# Editing a minibinder against a cupin domain

The target was a cupin type-2 domain-containing protein from unclassified Bacteroidota, possibly just one domain of it.

Target sequence: MKIAGNIFNSSINQNDPSEVFDTLFDGSVKIERILSSGHTTPGGQWYDQPADEWVLLIQGSAKLLFAENEEVTLEAGDYIFIPAHQKHRVSYTSSEPSCIWLAIHGQLKNIFLQK

Starting binder, 94 residues: QHHSLSSEELRELLEFIARIMKRAFLRRYARRIRRHHHHHHNRRRRRRLRRILRLFARAQRASDDNLFEEFQRFLRAIREFFRSEREEEEERVQ

Backbone model:
């Protein structure tokens, strides 16, 4: 896979959504850049994905909420591995600075260790 | 859709992530040095810089067998740096 570009370039000044997805690569894994600024997962909604996700917060601060009211705070440089079908939602994203995320989806067990 | 990564694909993926994290680290490091250029604590920051750059170089030279381990060491050092900077800022406010 050959991926070029600057993760900090914002070509997205979209008018509206506080969360924007750019697909950087889609093949053996899917790689996305996510821009968010104050966005949270809409009330009552949970992500429940069929693939594993490794997500890295490059800029900003954020909170993820997992089932059983487990909350994880992420700051720049933090990453977390979310196994397939683990329900989660975004409960906070900073706006100054805004958040830049890198998310990788696929069969990722044994590729990324969090500790 | 998704299948096991080849060793070449895995190397390219990890190198891509490492470059992103190195860039993020250097941006933050430069901001910290600029803010604290009159403080004696910049010696600790320079020591951490050297360590992180060594770990980046090691990950780039790692064999396929050691690639993931060296990548994890590099990422851990960056996370420790970011955490340490936040703790120092909090103590300074105290």
């Amino acid at each position: 896979m050959k991926i070029a570009g600057n993760i900090f370039n914002s070509s997205i000044n979209q008018n509206d959504p506080s969360e924007v997805f750019d697909t950087l690569f889609d093949g053996s894994v899917k790689i996305e850049r996510i821009l968010s600024s104050g966005h949270t997962t809409p009330g009552g909604q949970w992500y429940d994905q069929p693939a594993d996700e490794w997500v890295l917060l490059i800029q900003g601060s954020a909170k993820l909420l997992f089932a059983e009211n487990e909350e994880v705070t992420l700051e720049a440089g933090d990453y977390i591995f979310i196994p397939a079908h683990q329900k989660h939602r975004v409960s906070y994203t900073s706006s100054e600075p805004s958040c830049i995320w890198l998310a990788i989806h696929g069969q990722l067990k044994n590729i990324f260790l969090q500790k | 859709q998704h299948h096991s990564l080849s060793s070449e694909e895995l190397r390219e993926l990890l190198e891509f992530i490492a470059r992103i994290m190195k860039r993020a680290f250097l941006r933050r490091y430069a901001r910290r040095i600029r803010r604290h250029h009159h403080h004696h604590h910049n010696r600790r920051r320079r020591r951490r810089l050297r360590r992180i750059l060594r770990l980046f170089a090691r990950a780039q030279r790692a064999s396929d067998d050691n690639l993931f381990e060296e990548f994890q060491r590099f990422l851990r050092a960056i996370r420790e740096f970011f955490r340490s900077e936040r703790e120092e800022e909090e103590e300074r406010v105290q």

The site centered on hydrophobic strand residues of the target, including I31, W54, L56, Y79, L102 and I104. The binder laid helices 1 and 3 across this surface, while its N-terminal loop lay beside target S28, V29 and G106.

Every structure and every effect on binding described here came from computation, not experiment. Each mutant was made from the best design so far, the incumbent, and its edits were carried forward only if it ranked higher.

## R27Y

Binder R27, in helix 1, rested against target F8. From what the model said, R27Y likely diminished binding.

Tyrosine still met F8, but binder R23 lost that ring, I20 lost target I58, and R86 lost its salt bridge to target E75. Pairing aromatic rings apparently did not make up for removing arginine.

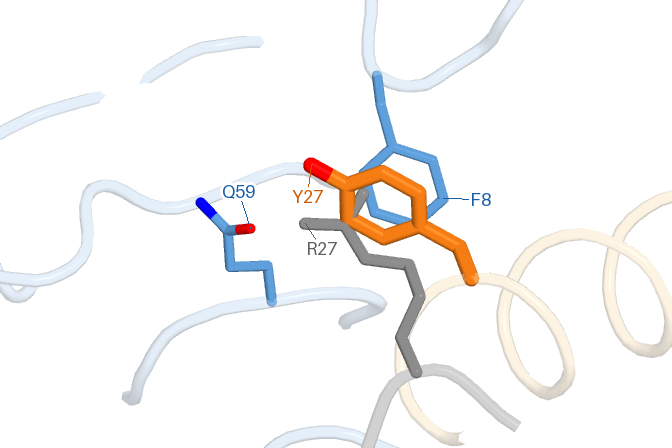
R27Y, with the old side chain in gray, the new one in orange, and target F8 and Q59 in blue. Each close-up shows one of several predicted models, with close polar atoms joined by dashes; a bond that most other predictions lack is treated as absent in the text.

## E9I

Early in helix 1, binder E9 formed a hydrogen bond with target S28. The computed call for E9I: binding was down.

Isoleucine only grazed target S28 and I111. The pose shifted, separating binder L5 from target V29 and binder I17 from target I104. The polar link, which isoleucine cannot make, may have helped position the helix.

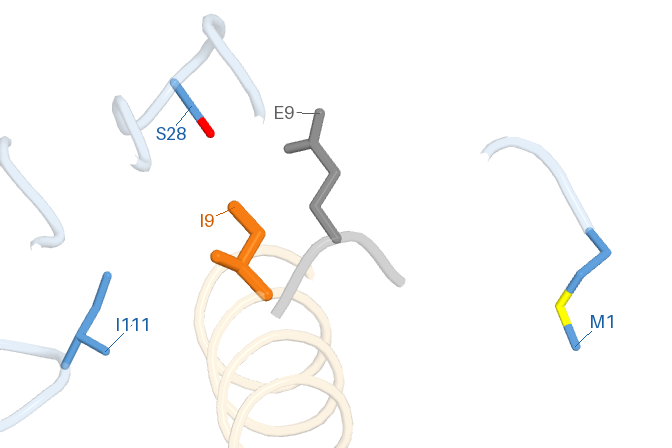
E9I beside target M1, S28 and I111.

## L75V

Binder L75, in helix 3, sat against target W54 and Y79. The predicted affinity with L75V trailed that of the incumbent.

Valine kept Y79 but lost W54, and the binder's contacts from L13 to target I31 and from R79 to target G77 also went. The shorter side chain probably filled this hydrophobic patch less well.

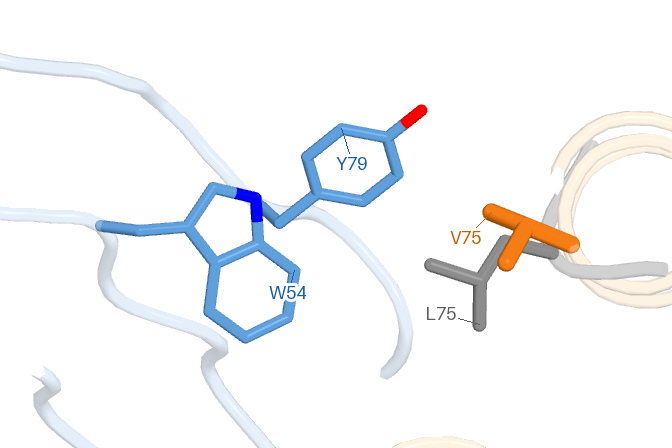
L75V with target W54 and Y79.

## L5F and L13I

Binder L5, in the N-terminal loop, touched target S28, V29 and I111, while L13 in helix 1 met target M1, I31 and I104. With L5F and L13I applied, binding was expected to go down.

F5 kept the same partners, whereas I13 exchanged its own for target V29. Branching nearer the backbone may have spoiled the fit at position 13, though neither edit was tested alone.

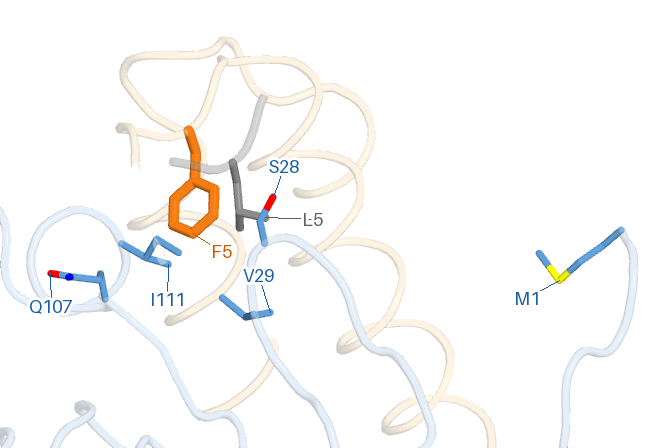
L5F among target M1, S28, V29, Q107 and I111.

## H2Y

Near the binder's N terminus, loop residue H2 leaned on target G106. The model suggested that H2Y enhanced recognition of the target.

Tyrosine kept G106, spread across target V29, K30, A51 and H105, and made a backbone hydrogen bond to target Q107. Its larger ring plausibly tied the loop to more of the surface. This mutant became the incumbent.

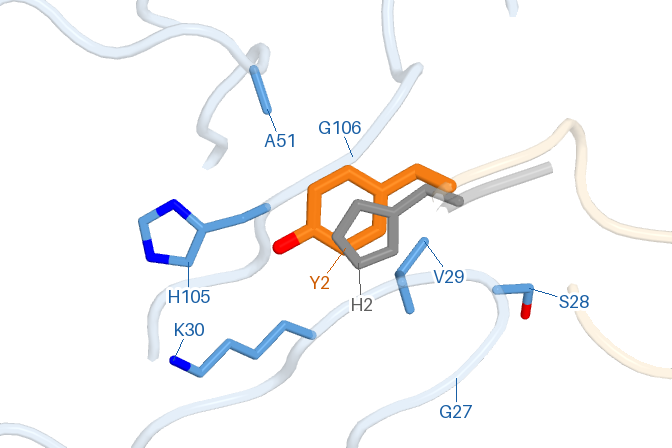
H2Y with surrounding target residues, including V29, K30, A51, H105 and G106.

## R27Y on the H2Y background

In the new incumbent, binder R27 still lay against target F8. Mutant R27Y, assessed against the target, gave a predicted loss in affinity.

Tyrosine retained F8, and this time nothing was lost elsewhere, so the contacts did not explain the drop.

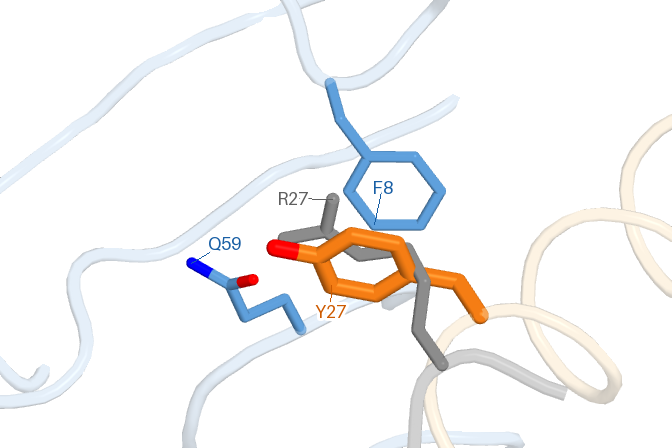
R27Y near target F8 and Q59.

## E12W

Binder E12, in helix 1, touched target M1 and hydrogen-bonded to its backbone. According to the model, E12W likely enhanced binding.

Tryptophan gave up M1 for target F25 and I31, hydrophobic partners that probably suited its broad ring. In the binder's loop, Y2 traded target K30 for S28, and the backbone hydrogen bond to target Q107 passed from Y2 to S4. Binder L13 also let go of target I31. E12W joined H2Y in the incumbent.

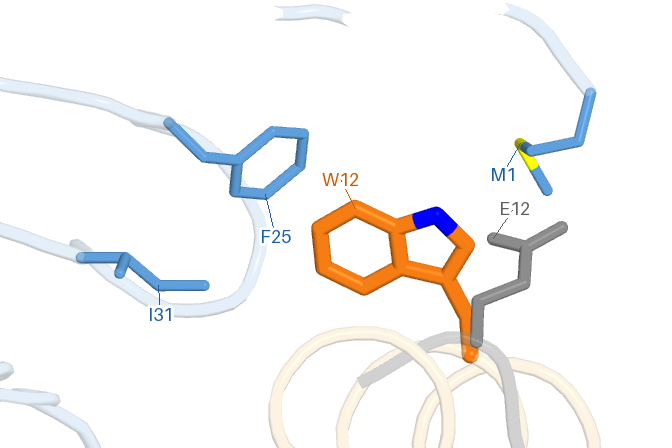
E12W with target M1, F25 and I31.

## W12E and R86K

Binder W12 covered target F25 and I31, and R86 in helix 3 touched target E75. The model's call for W12E with R86K: binding was about flat.

E12 recovered its M1 contacts, the binder's loop rearranged, and K86 formed a salt bridge with E75. Since E12W alone had helped, lysine may have offset the reversal, but its effect was not isolated. The incumbent kept W12 and R86.

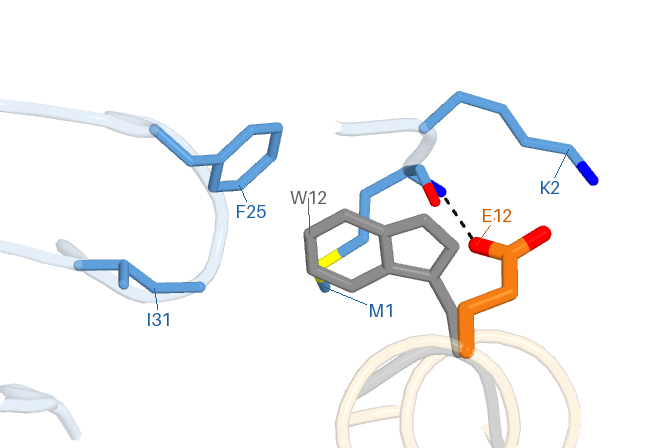
W12E beside target M1, K2, F25 and I31.

## Y2V

Binder Y2 now nestled among target S28, V29, A51 and G106. The computed affinity with Y2V fell far below the incumbent's.

Valine merely brushed target Q107. Binder S4 lost its hydrogen bonds to that residue, and L5 lost target S28. New helix 3 contacts with target I111 and F112 did not compensate, suggesting that the tyrosine had anchored the loop.

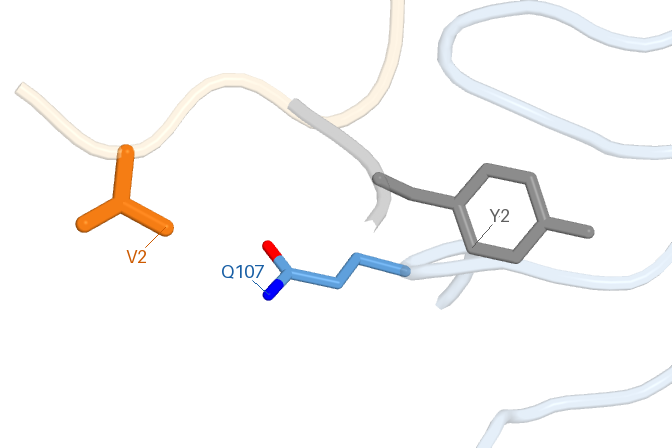
Y2V near target Q107, with the old binder laid onto the new pose.

## R27Y on the H2Y and E12W background

By this point, binder R27 both touched target F8 and hydrogen-bonded to target Q59. With R27Y applied, binding was predicted to go down.

Tyrosine held F8 but not Q59, and binder L75 lost target W54. The missing hydrogen bond may have contributed, although this edit had also fared worse in backgrounds without that bond.

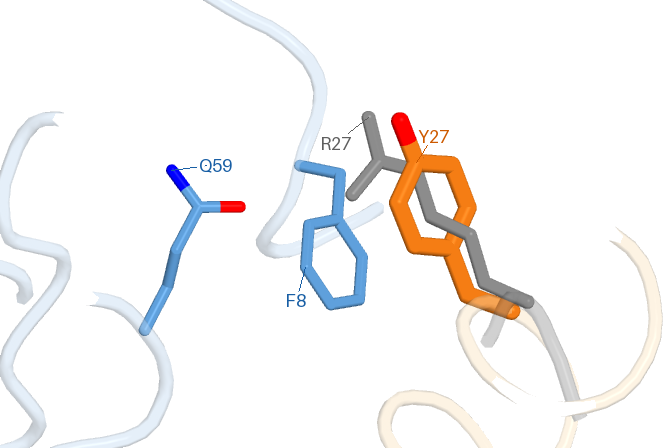
R27Y alongside target F8 and Q59.

## R27Q

R27Q put a shorter, neutral side chain in place of the same binder arginine, beside target F8 and Q59. The model suggested that this hindered recognition of the target.

Glutamine also kept F8 without bonding to Q59. Together with the tyrosine results, this hinted that arginine's combination of reach and positive charge mattered here.

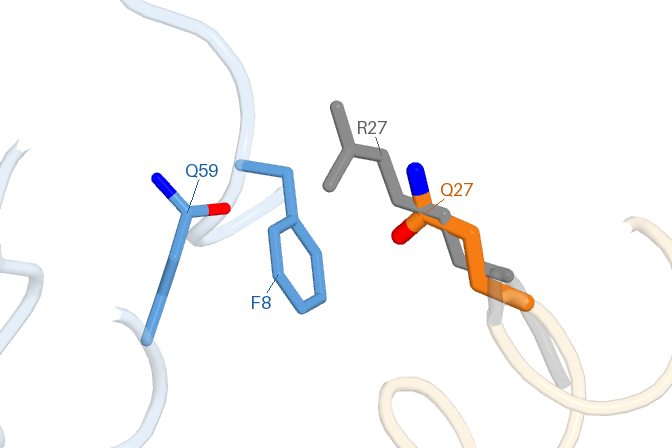
R27Q with target F8 and Q59.

## I20T

Binder I20, in helix 1, fitted against target I7 and L102. Mutant I20T, modelled with the target, showed a loss in affinity.

Threonine only skimmed target I7, I58 and L102. A smaller, polar side chain was probably a poor match for this greasy patch, even though binder F16 picked up L102.

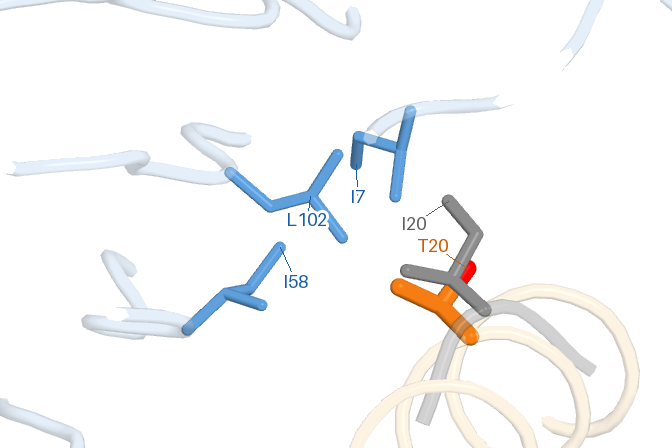
I20T among target I7, I58 and L102.

## R79N

In helix 3, binder R79 lay against target G77, hydrogen-bonded to its backbone and formed a salt bridge with target D78. Going by the model, R79N likely diminished binding.

Asparagine hydrogen-bonded to both residues but lost the charge pairing and the close fit against G77. Binder L75 also lost target W54. Neutral hydrogen bonds seemed an incomplete substitute for arginine.

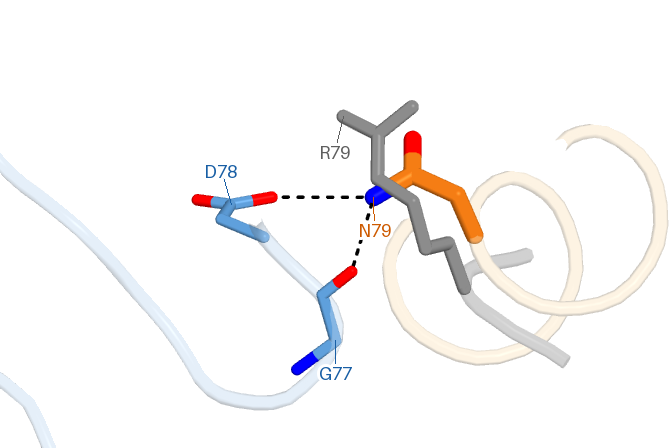
R79N beside target G77 and D78.

## Y2L

Y2L replaced the binder ring that touched target S28, V29, A51 and G106 with leucine. The predicted verdict: binding was sharply down.

Leucine retained only G106. As with valine, being hydrophobic was apparently not enough; the site seemed to favor tyrosine's broad, flat shape, and perhaps its hydroxyl.

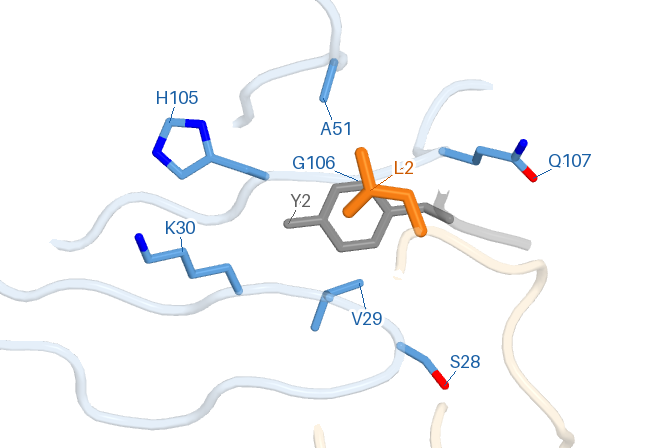
Y2L with nearby target residues, including S28, V29, A51 and G106.

## R19K and R79K

Binder R19, in helix 1, made only glancing contact with target M1, while R79 engaged target G77 and D78. The affinity predicted for R19K with R79K trailed the incumbent's.

K19 had no lasting target contact. K79 preserved the D78 salt bridge but lost G77. Arginine's ability to engage both at once would explain this and the asparagine result, although R19K could have contributed.

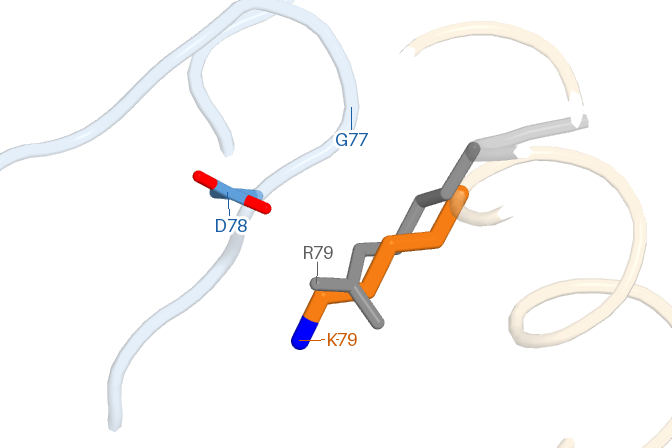
R79K with target G77 and D78.

## L10Q and L75M

Binder L10, in helix 1, touched target I111, and L75 in helix 3 met target W54 and Y79. With L10Q and L75M applied, binding was expected to go up.

Q10 kept I111, while M75 kept Y79 and exchanged W54 for target L56. Binder W12 and F16 both gained target I3, and F16 also gained target L102. Methionine's flexible length may have let the helices settle better, but the credit belonged to the pair. Both edits entered the incumbent.

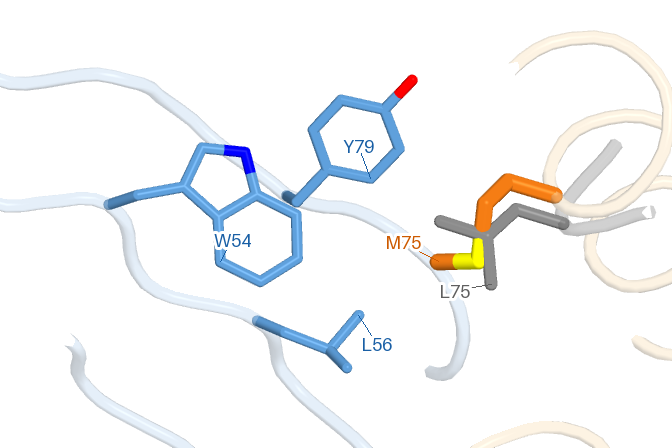
L75M among target W54, L56 and Y79.

## L13D and I20F

Along helix 1, binder L13 now contacted target I104 and F112, and I20 contacted target I7 and I58. The model suggested that L13D with I20F severely hindered recognition of the target.

The mutant could not be placed reliably, so its contacts were unknown. Burying aspartate's charge among hydrophobic residues is usually costly, and phenylalanine might have crowded position 20. Either or both could have been responsible.

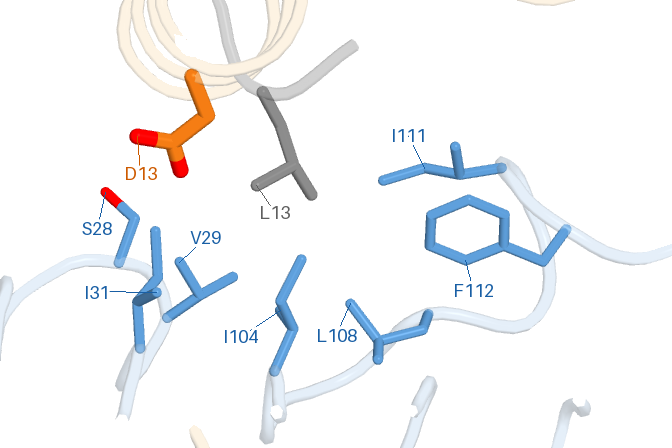
L13D, with the mutant laid onto the earlier design's pose, near target residues including I31, I104 and F112.

## E69D

Binder E69, in helix 3, had no persistent partner on the target. Mutant E69D showed essentially no change in computed affinity.

Aspartate likewise made no steady contact, so shortening this side chain probably mattered little, although binder R27 lost its hydrogen bond to target Q59. The incumbent stayed.

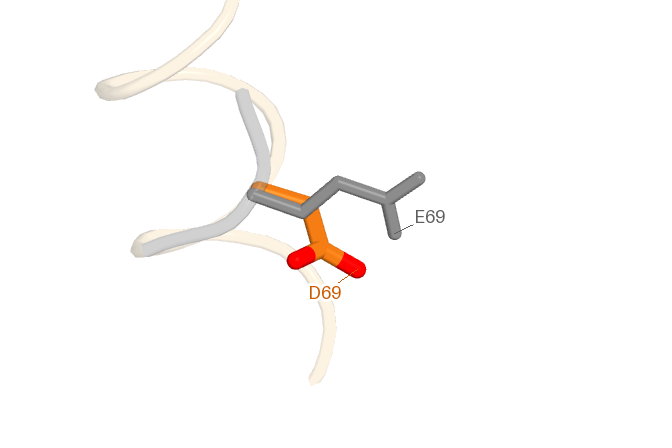
E69D, with no target residue close enough to be drawn.

## S4P

In the N-terminal loop, binder S4 made a backbone hydrogen bond to target Q107. From what the model said, S4P likely had little effect on binding.

Proline, which lacks a backbone amide hydrogen, rested against Q107 instead, perhaps a roughly even trade. The bond between binder R27 and target Q59 again disappeared. The edit was not kept.

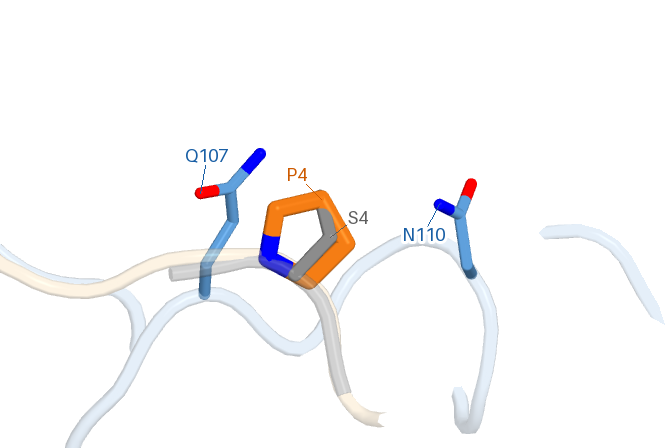
S4P beside target Q107 and N110.

## The resulting design

The best design overall carried H2Y, L10Q, E12W and L75M. Its predicted binding was far better than the starting design's, and its interface was modelled with confidence.

Final sequence: QYHSLSSEEQRWLLEFIARIMKRAFLRRYARRIRRHHHHHHNRRRRRRLRRILRLFARAQRASDDNLFEEFQRFMRAIREFFRSEREEEEERVQ

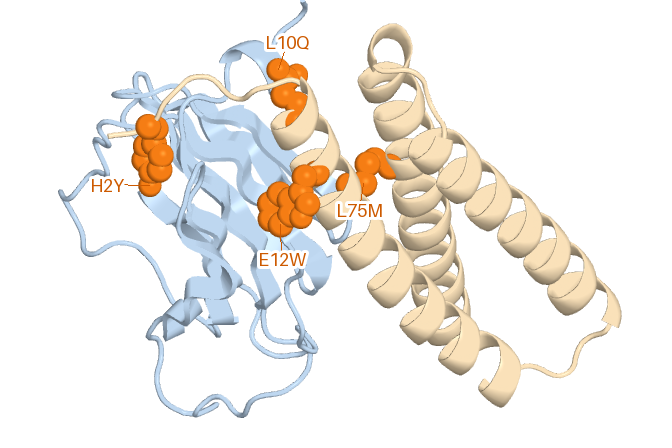
The whole final complex, with the target in pale blue, the binder in pale orange, and side chains that differ from the start as orange spheres.

## What this target wants from a binder

The predictions favored large aromatic side chains at two binder positions: tyrosine at 2, against target S28, V29, A51 and G106, and tryptophan at 12, against target M1, I3, F25 and I31. Each helped as a single edit, though removing the tryptophan was tolerated alongside R86K.

The middle of the modelled interface was hydrophobic. Binder L13, F16, I17, I20 and M21 covered the surface around target I7, W54, L56, L102 and I104, while binder L5, L14 and F68 met target I111 or F112. At binder position 75, reach seemed to matter more than touching W54: valine and methionine both lost that contact, but methionine reached L56 and, together with Q10, improved the prediction.

Around this core, the predictions favored keeping the binder's polar residues: E9, which initially bonded to target S28, R27 beside target F8 and Q59, and R79 at target G77 and D78. Binder positions 4 and 69 tolerated the edits tried without benefiting.

The predictions argued most strongly against aliphatic replacements for binder Y2 and against combining a charge at 13 with extra bulk at 20. They also disfavored smaller side chains at 20 or 75, isoleucine at 9, L5F paired with L13I, and giving up arginine at 27 or 79.